# How a Nanobody Meets a DinB Family Protein, Mutation by Mutation

What are we trying to hold on to? The target is a DinB family protein from the Terrabacteria group, and the stretch used here may be only one domain of it. The binder is a nanobody, a single antibody domain that usually grips with three loops, CDR1 to CDR3. Every structure here is a computed model, and every effect on binding is a computed estimate, not a laboratory result.

Target sequence: MDARAVIEDGISRGRGVVERALDGLDDSDLAYRPSPEANPIGWMAWHIGRVEDMHVADLMGEEQLWTAEGFHERFGMPPEGDNFGTGNSLEQVNEVHPPSVQSLREYYRAVADRTDRYVATLSDADLDRELDEPQWTPRPTVGVRLNSLIHHVAHHGAQIAYLRGLLDGRADS

Starting binder sequence: QVQLQESGGGLVQPGGSLRLSCAASGTDYNYFGMGWYRQAPGKERELVASILFRGIIKYAESVEGRFTISRDNVKNTLYLQMNSLKPEDTAMYYCRDELFESWGQGTQVTVSS

Here is the predicted structure of the unmutated complex.
Amino acid sequence: MDARAVIEDGISRGRGVVERALDGLDDSDLAYRPSPEANPIGWMAWHIGRVEDMHVADLMGEEQLWTAEGFHERFGMPPEGDNFGTGNSLEQVNEVHPPSVQSLREYYRAVADRTDRYVATLSDADLDRELDEPQWTPRPTVGVRLNSLIHHVAHHGAQIAYLRGLLDGRADS
Amino acid sequence: QVQLQESGGGLVQPGGSLRLSCAASGTDYNYFGMGWYRQAPGKERELVASILFRGIIKYAESVEGRFTISRDNVKNTLYLQMNSLKPEDTAMYYCRDELFESWGQGTQVTVSS
Repeated sequence: MDARAVIEDGISRGRGVVERALDGLDDSDLAYRPSPEANPIGWMAWHIGRVEDMHVADLMGEEQLWTAEGFHERFGMPPEGDNFGTGNSLEQVNEVHPPSVQSLREYYRAVADRTDRYVATLSDADLDRELDEPQWTPRPTVGVRLNSLIHHVAHHGAQIAYLRGLLDGRADS
Repeated sequence: QVQLQESGGGLVQPGGSLRLSCAASGTDYNYFGMGWYRQAPGKERELVASILFRGIIKYAESVEGRFTISRDNVKNTLYLQMNSLKPEDTAMYYCRDELFESWGQGTQVTVSS
């Protein structure tokens, strides 16, 4: 298996993790959090999509789907490309209100489909292209960035899966 | 796993300066970002400054123009230069890895006469 095939497999597994994490949720479940200061399920799913959208758009030199396809309007949010959730205060977290599980699915599927199309265009040499991010040493390459996205999706997808376990266990009691 | 160690805090007079350091060990191959947060007594932790992918830098409005976040790529160390310090800046300052959401133990900054 070459490097591109490994990345393709990781992206595909990440998509499966996110879709499984949302499967069977009601819209009201999106507000669930284990404490008032924690991030709710809806915010985490939005955050996963926003980070992937932004990074892949940057790698492609294109506008984010969030703004270009009007997803921000569907979420009732401003067209801000640089709010992807990182560093959000509790107030900012509480302002993220995905209207439905389906809206999160539609956004993430659009983002993941574009990621799949982008990765399919890459050669091994393309994966080694160094990014203009001098704040890091060594500078990341395209392949390193994509691998970092795989980790991000898995990390937050696992957090959602854990919260679902708490939510379902609560319902059983 | 990223391990974070803050240093450089202390007692300083209003108008003074401090430079906080955060040594990161383990890995930063994920390249998502790092930030400084602070928590004053009786308040929630708040973002002070962050440096994200492509060098995107964010500051809390209350510190913009006075604080500067930077990174030493060779030492893998995050810095917060704090100038024109005010009593309102008194807090425990924490370094954070934005991917793993892990925190250091913090370094105390106290601004008083």

Numbering runs sequentially along each chain.

What does the site offer? Target helices supply V51, M54, H55, L149 and H152, a mostly greasy patch with histidines in it. Target loops add W136 flanked by P134, P138 and P140, plus F84 and T86. Acidic D58, D82 and E133 sit around these. In the starting model, the binder's F32 lies among V51, H55, L149 and H152, its Y31 lies against W136, P140 and V144, and its K58 and R71 reach backbone atoms of the target.

## R to N at position 54

Does the mutant with R to N at position 54, in CDR2, lose predicted affinity for the target?

Prediction: No, it gains affinity, and it becomes the parent. R54 had a salt bridge with the target's D58 and contacts with E133, while N54 only grazes D58, E133 and Q135. So the gain doesn't come from position 54 itself. Nearby, the backbone of F53 now hydrogen-bonds to Q135 and W136, and Y37 bonds to the backbone of G87. Perhaps these repay the lost charge pair, though F32 also gives up V51 and L149.

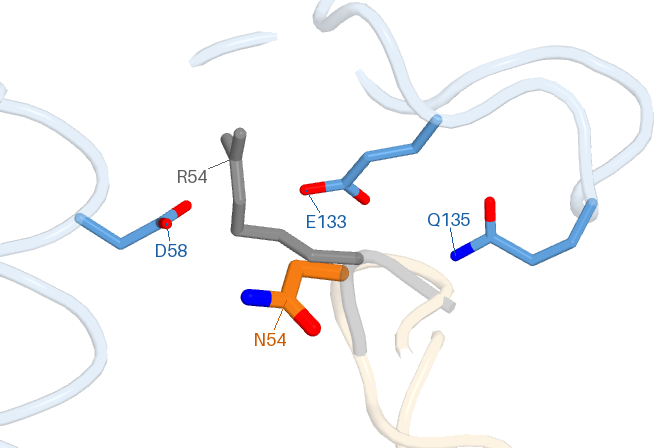
The mutation R to N at position 54 (old side chain gray, new one orange), with target residues D58, E133 and Q135 in blue. Throughout, dashed lines are the polar contacts of just the one model drawn; the discussion ignores those that don't recur across predictions.

## N to G at position 30, Y to F at position 31

Is the pair N to G at position 30 and Y to F at position 31, both in CDR1, something we'd regret ordering, binding-wise?

Prediction: No, it improves binding, and the double mutant is the new parent. Two hydrogen bonds go: one from the backbone of residue 30 to the target's S148, and one from the Y31 side chain to the backbone of P138. F31 still lies against W136, P140 and V144, and its neighbor F32 regains V51 and L149. One inference is that a plain ring suits this greasy surface well enough to do without the hydroxyl. The two mutations came together, so neither can claim the gain.

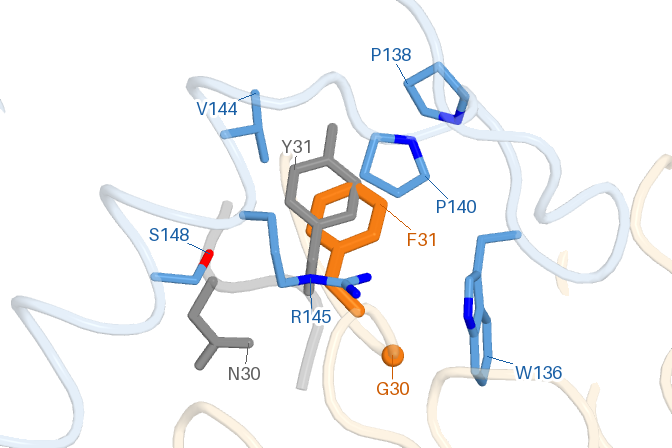
The mutations N to G at position 30 and Y to F at position 31, with target residues W136, P138, P140, V144, R145 and S148.

## M to F at position 34

Could you describe how the mutant with M to F at position 34, in CDR1, is predicted to fare against the parent?

Prediction: It fares far worse, and the parent stays. M34 rests against the target's W136; F34 hardly meets it, and L99 in CDR3 loses S148. Two aromatic residues might sound like natural partners, so why not here? Probably the bulkier, stiffer ring fits less well than methionine's flexible chain.

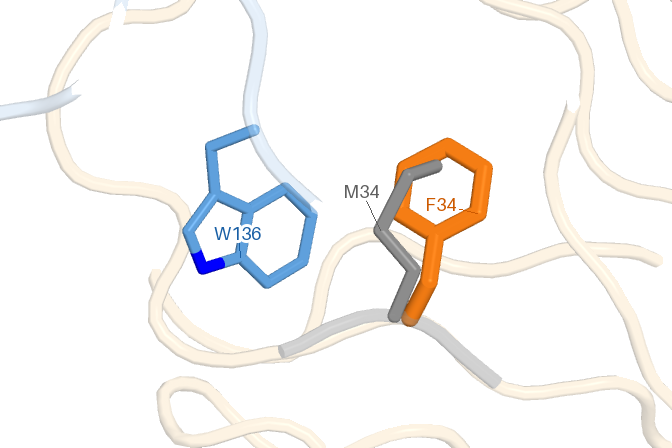
The mutation M to F at position 34, with target residue W136.

## F to Y at position 53

Is F to Y at position 53, in CDR2, predicted to be harmful or helpful to the complex with the target?

Prediction: Neither; it is roughly neutral, and the parent stays. Y53 keeps its place against M54, H55 and D58, keeps the backbone hydrogen bonds to Q135 and W136, and adds a contact with R145. The ring seems to matter more than the hydroxyl, which is tolerated but brings no clear benefit.

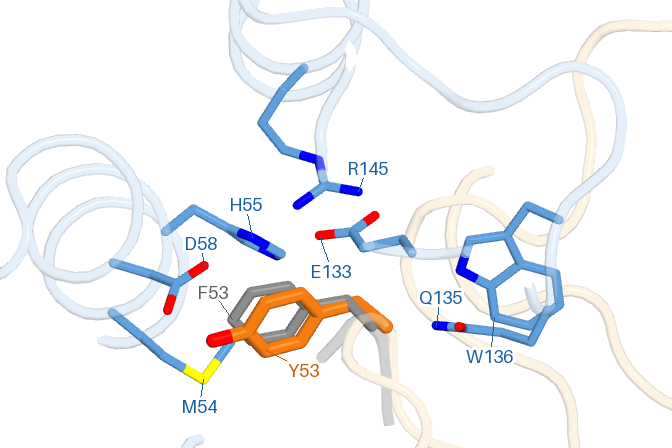
The mutation F to Y at position 53, with target residues M54, H55, D58, E133, Q135, W136 and R145.

## I to L at position 51

Would the mutant with I to L at position 51, in CDR2, be expected to bind the target better or worse than the parent?

Prediction: Neither; about the same, so the parent stays. Both side chains lie against the target's W136, and K58 gains a contact with D82. Isoleucine and leucine are equally greasy and alike in size, which likely explains the even result.

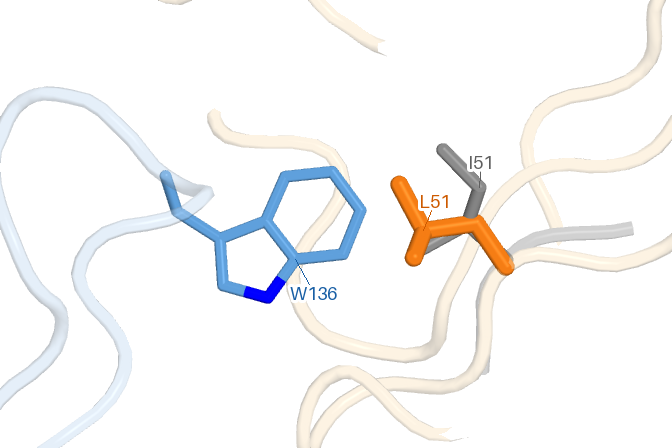
The mutation I to L at position 51, with target residue W136.

## F to Y at position 53, K to E at position 58

Does the mutant with F to Y at position 53 and K to E at position 58, both in CDR2, lose predicted affinity for the target?

Prediction: Yes, a great deal of affinity is lost, and the parent stays. K58 forms a salt bridge with the target's D82 and a hydrogen bond to its backbone. The double mutant can't be placed reliably, so it has no contacts to compare. Yet F to Y at position 53 was neutral alone in this same parent, which points to position 58: a glutamate there would set negative charge against negative charge.

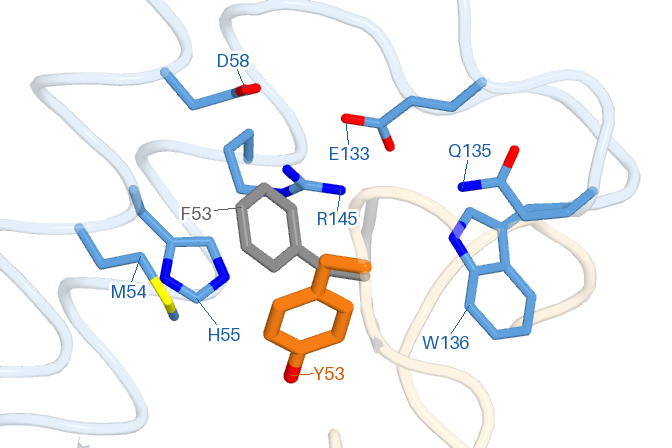
The mutation F to Y at position 53, with the mutant laid onto the parent's pose, and target residues M54, H55, D58, E133, Q135, W136 and R145.

## E to Q at position 98, E to Q at position 101

Is the pair E to Q at position 98 and E to Q at position 101, both in CDR3, something we'd regret ordering, binding-wise?

Prediction: Probably; binding gets far worse, and the parent stays. In the parent, E98 touches the target's T86, and E101 hydrogen-bonds to H155 and H156. The mutant has no dependable placement. Glutamine is close to glutamate in size but carries no charge, so losing negative charge beside the histidines may be the trouble. The pair doesn't tell us which mutation matters.

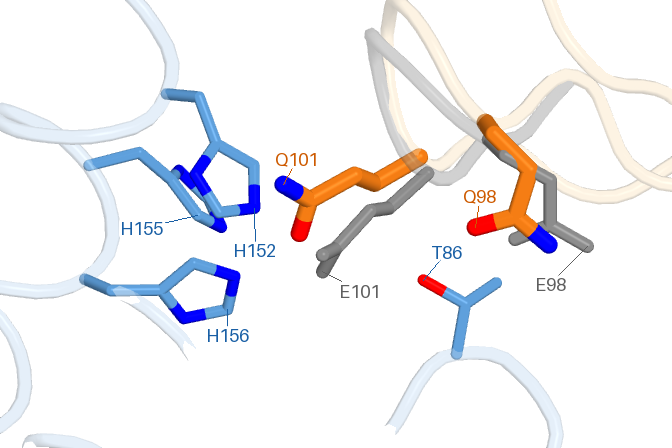
The mutations E to Q at positions 98 and 101, with the mutant laid onto the parent's pose, and target residues T86, H152, H155 and H156.

## M to Y at position 34, N to Y at position 54, G to Q at position 55

Could you describe briefly how the mutant with M to Y at position 34, N to Y at position 54 and G to Q at position 55 is predicted to fare against the parent?

Prediction: It fares far worse, and the parent stays. The binder settles in a different pose. Y34 has no lasting contact with the target, where M34 had W136. Y54 meets S148, and Q55 reaches P140, R145 and S148, so new contacts do form. Three larger side chains may simply not fit the old arrangement, but their separate effects are unknown.

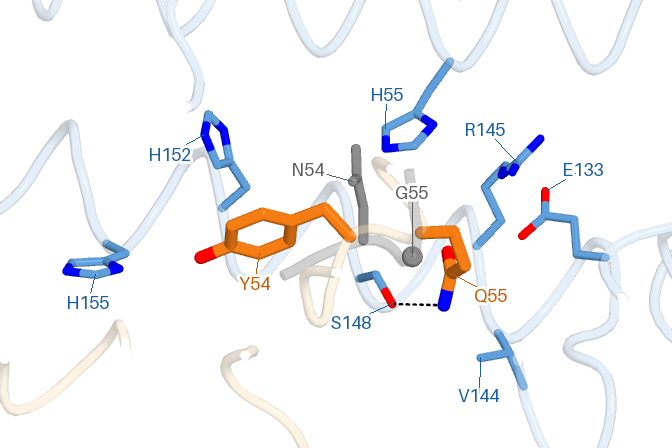
The mutations N to Y at position 54 and G to Q at position 55, with the old binder laid onto the new pose, and target residues H55, E133, V144, R145, S148, H152 and H155.

## F to L at position 31, F to G at position 32, L to R at position 52

Is the triple F to L at position 31, F to G at position 32 and L to R at position 52 predicted to be harmful or helpful to the complex with the target?

Prediction: Harmful; the mutant is worse, and the parent stays. R52 gains a salt bridge with the target's D82. Against that, G32 has no side chain to fill the space among V51, H55, L149 and H152, and L31 reaches only H55 and H152, leaving W136, P140 and V144. The likely cost is the loss of two aromatic rings from a greasy site, though the three mutations aren't separated.

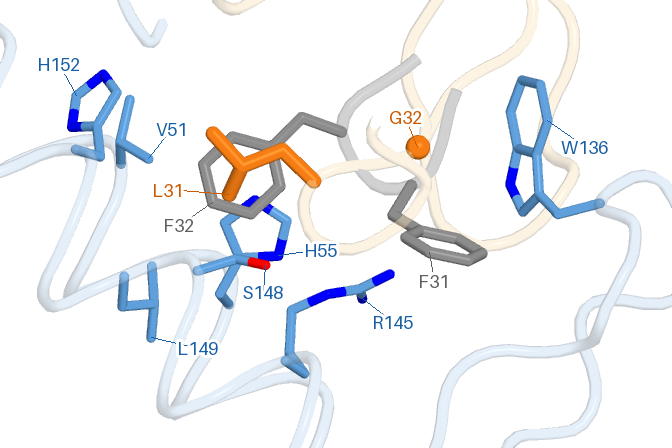
The mutations F to L at position 31 and F to G at position 32, with target residues V51, H55, W136, R145, S148, L149 and H152.

## D to V at position 28, F to M at position 32, E to N at position 98

Would the mutant with D to V at position 28, F to M at position 32 and E to N at position 98 be expected to bind the target better or worse than the parent?

Prediction: Far better than the parent, whose place it takes. Watch the contacts change hands along CDR1. V28, where D28 had no steady contact, now touches W136 and pairs backbone to backbone with T137. Y29 takes over P140, V144 and the backbone bond to R145 from F31. F31 moves in among V51, H55, L149 and H152, where F32 used to be, and M32 turns to V51, F84 and T86. N98 still touches T86. Swapping a charged residue for a greasy one beside W136 may help, but the credit belongs to the three together.

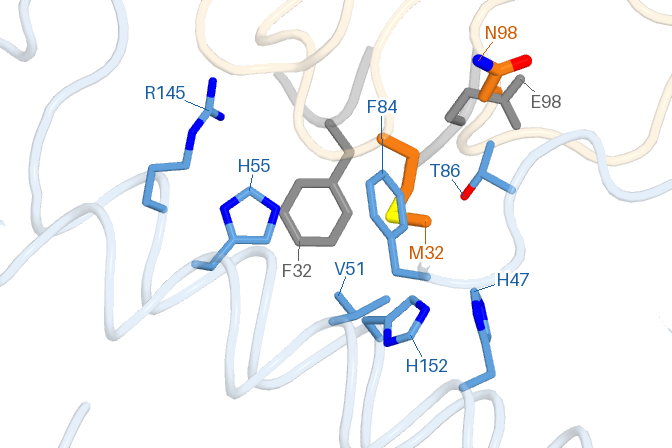
The mutations F to M at position 32 and E to N at position 98, with target residues H47, V51, H55, F84, T86, R145 and H152.

## V to I at position 28, M to F at position 32

Does the mutant with V to I at position 28 and M to F at position 32, both in CDR1, lose predicted affinity for the target?

Prediction: Yes, much affinity is lost, and the parent stays. I28 leaves W136 and only skims T137. F32 keeps V51 and gains H152 but loses F84 and T86. Elsewhere, T27 loses P138, Y29 loses P140 and K58 loses its packing against D82. Both new side chains are bulkier, which may disturb a close-fitting loop; this pair can't say which one does so.

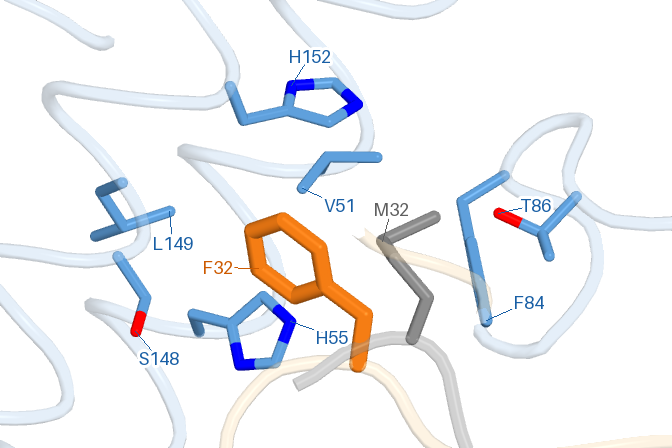
The mutation M to F at position 32, with target residues V51, H55, F84, T86, S148, L149 and H152.

## F to E at position 31, N to L at position 98

Is the pair F to E at position 31 and N to L at position 98 something we'd regret ordering, binding-wise?

Prediction: Probably; binding gets far worse, and the parent stays. F31 sits among the target's V51, H55, S148, L149 and H152, while N98 touches T86. The mutant yields no trustworthy pose. A charged glutamate is a poor match for the greasy part of that pocket, a plausible cause, though the leucine at 98 isn't cleared.

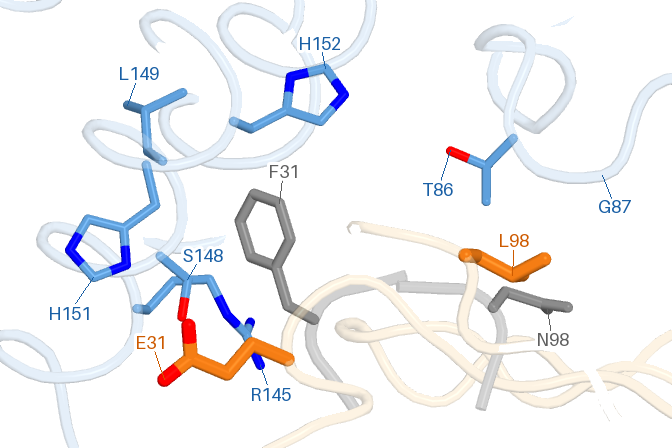
The mutations F to E at position 31 and N to L at position 98, with target residues T86, G87, R145, S148, L149, H151 and H152.

## Y to I at position 29, I to A at position 51

Could you describe how the mutant with Y to I at position 29 and I to A at position 51 is predicted to fare against the parent?

Prediction: It fares far worse, and the parent stays. Y29 lies along P138, P140 and V144, and I51 against W136. The mutant can't be positioned with any confidence. Both replacements are smaller, so lost contact surface is a reasonable guess, with the shares unknown.

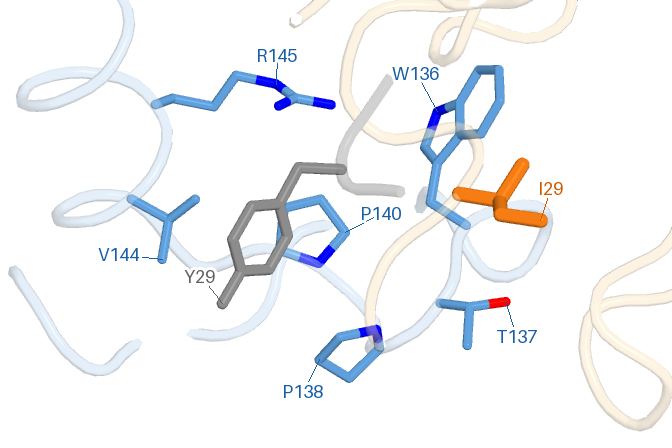
The mutation Y to I at position 29, with the mutant laid onto the parent's pose, and target residues W136, T137, P138, P140, V144 and R145.

## Y to F at position 29, G to A at position 33

Is the pair Y to F at position 29 and G to A at position 33, both in CDR1, predicted to be harmful or helpful to the complex with the target?

Prediction: Harmful, and strongly so; the parent stays. Again the model finds no reliable placement. F29 would keep the ring, and the parent shows no hydrogen bond from the Y29 side chain to the target, only one from its backbone to R145. G33 just brushes W136. The contacts don't explain so large a loss, and the pair leaves the blame open.

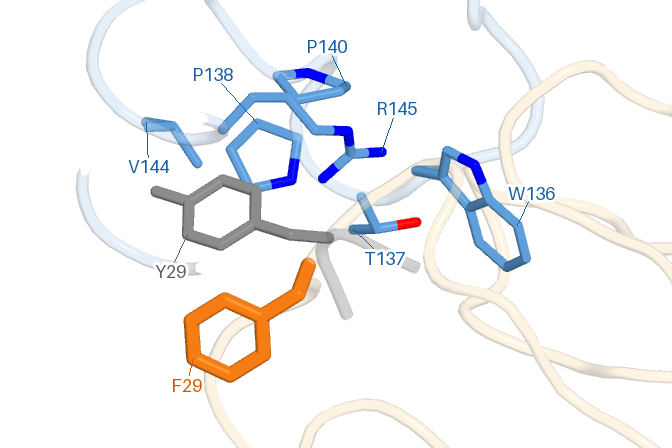
The mutation Y to F at position 29, with the mutant laid onto the parent's pose, and target residues W136, T137, P138, P140, V144 and R145.

## M to F at position 32

Would the mutant with M to F at position 32 alone be expected to bind the target better or worse than the parent?

Prediction: Far worse than the parent, which stays. F32 keeps V51, F84 and T86 and even adds H152. The losses lie next door: T27 and Y29 both leave P138, and V28 loses its backbone pairing with T137. The stiffer ring probably disturbs the loop around it. This also shows that M to F here is harmful without any help from V to I at position 28.

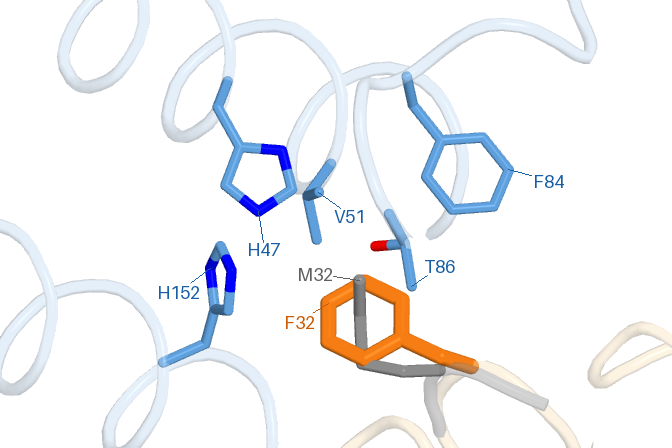
The mutation M to F at position 32, with target residues H47, V51, F84, T86 and H152.

## The best design

The overall best is the parent that emerged from the triple at positions 28, 32 and 98. It also carries N54, G30 and F31 from earlier rounds, and it is predicted to bind far better than the starting design.

Final binder sequence: QVQLQESGGGLVQPGGSLRLSCAASGTVYGFMGMGWYRQAPGKERELVASILFNGIIKYAESVEGRFTISRDNVKNTLYLQMNSLKPEDTAMYYCRDNLFESWGQGTQVTVSS

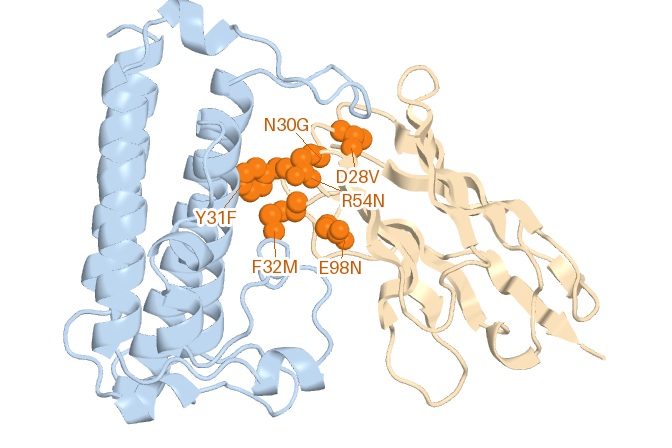
The whole final complex, with the target in pale blue, the binder in pale orange, and the side chains that differ from the start as orange spheres.

## What this target wants from a binder

The predictions favor a greasy, closely fitted CDR1. Position 31 wants an aromatic ring among V51, H55, L149 and H152. Position 29 holds a tyrosine along P138, P140 and V144; both replacements failed, but always with a partner mutation. Position 32 favors flexible methionine facing V51, F84 and T86. Phenylalanine served there in the earlier loop arrangement, but not in the final one.

Around W136, the predictions favor V28, M34 and a mid-sized greasy residue at 51, where isoleucine and leucine do equally well. Avoid phenylalanine at 34; tyrosine there also failed, in a triple.

In CDR2, position 53 accepts phenylalanine or tyrosine, and position 58 wants a positive charge facing D82, never an acid. Position 54 does better with asparagine than with arginine, despite the lost salt bridge. In the framework, R71 and N73 bond to the backbone of Q135 and P134 and are worth keeping, though neither was tested.

CDR3 is less settled. N98 belongs to the best design, but its own effect is unknown, and E101 is best left alone until it is tested singly. The broad lesson is to judge a side chain by its neighbors too: here one ring in the wrong place is predicted to undo contacts all along a loop.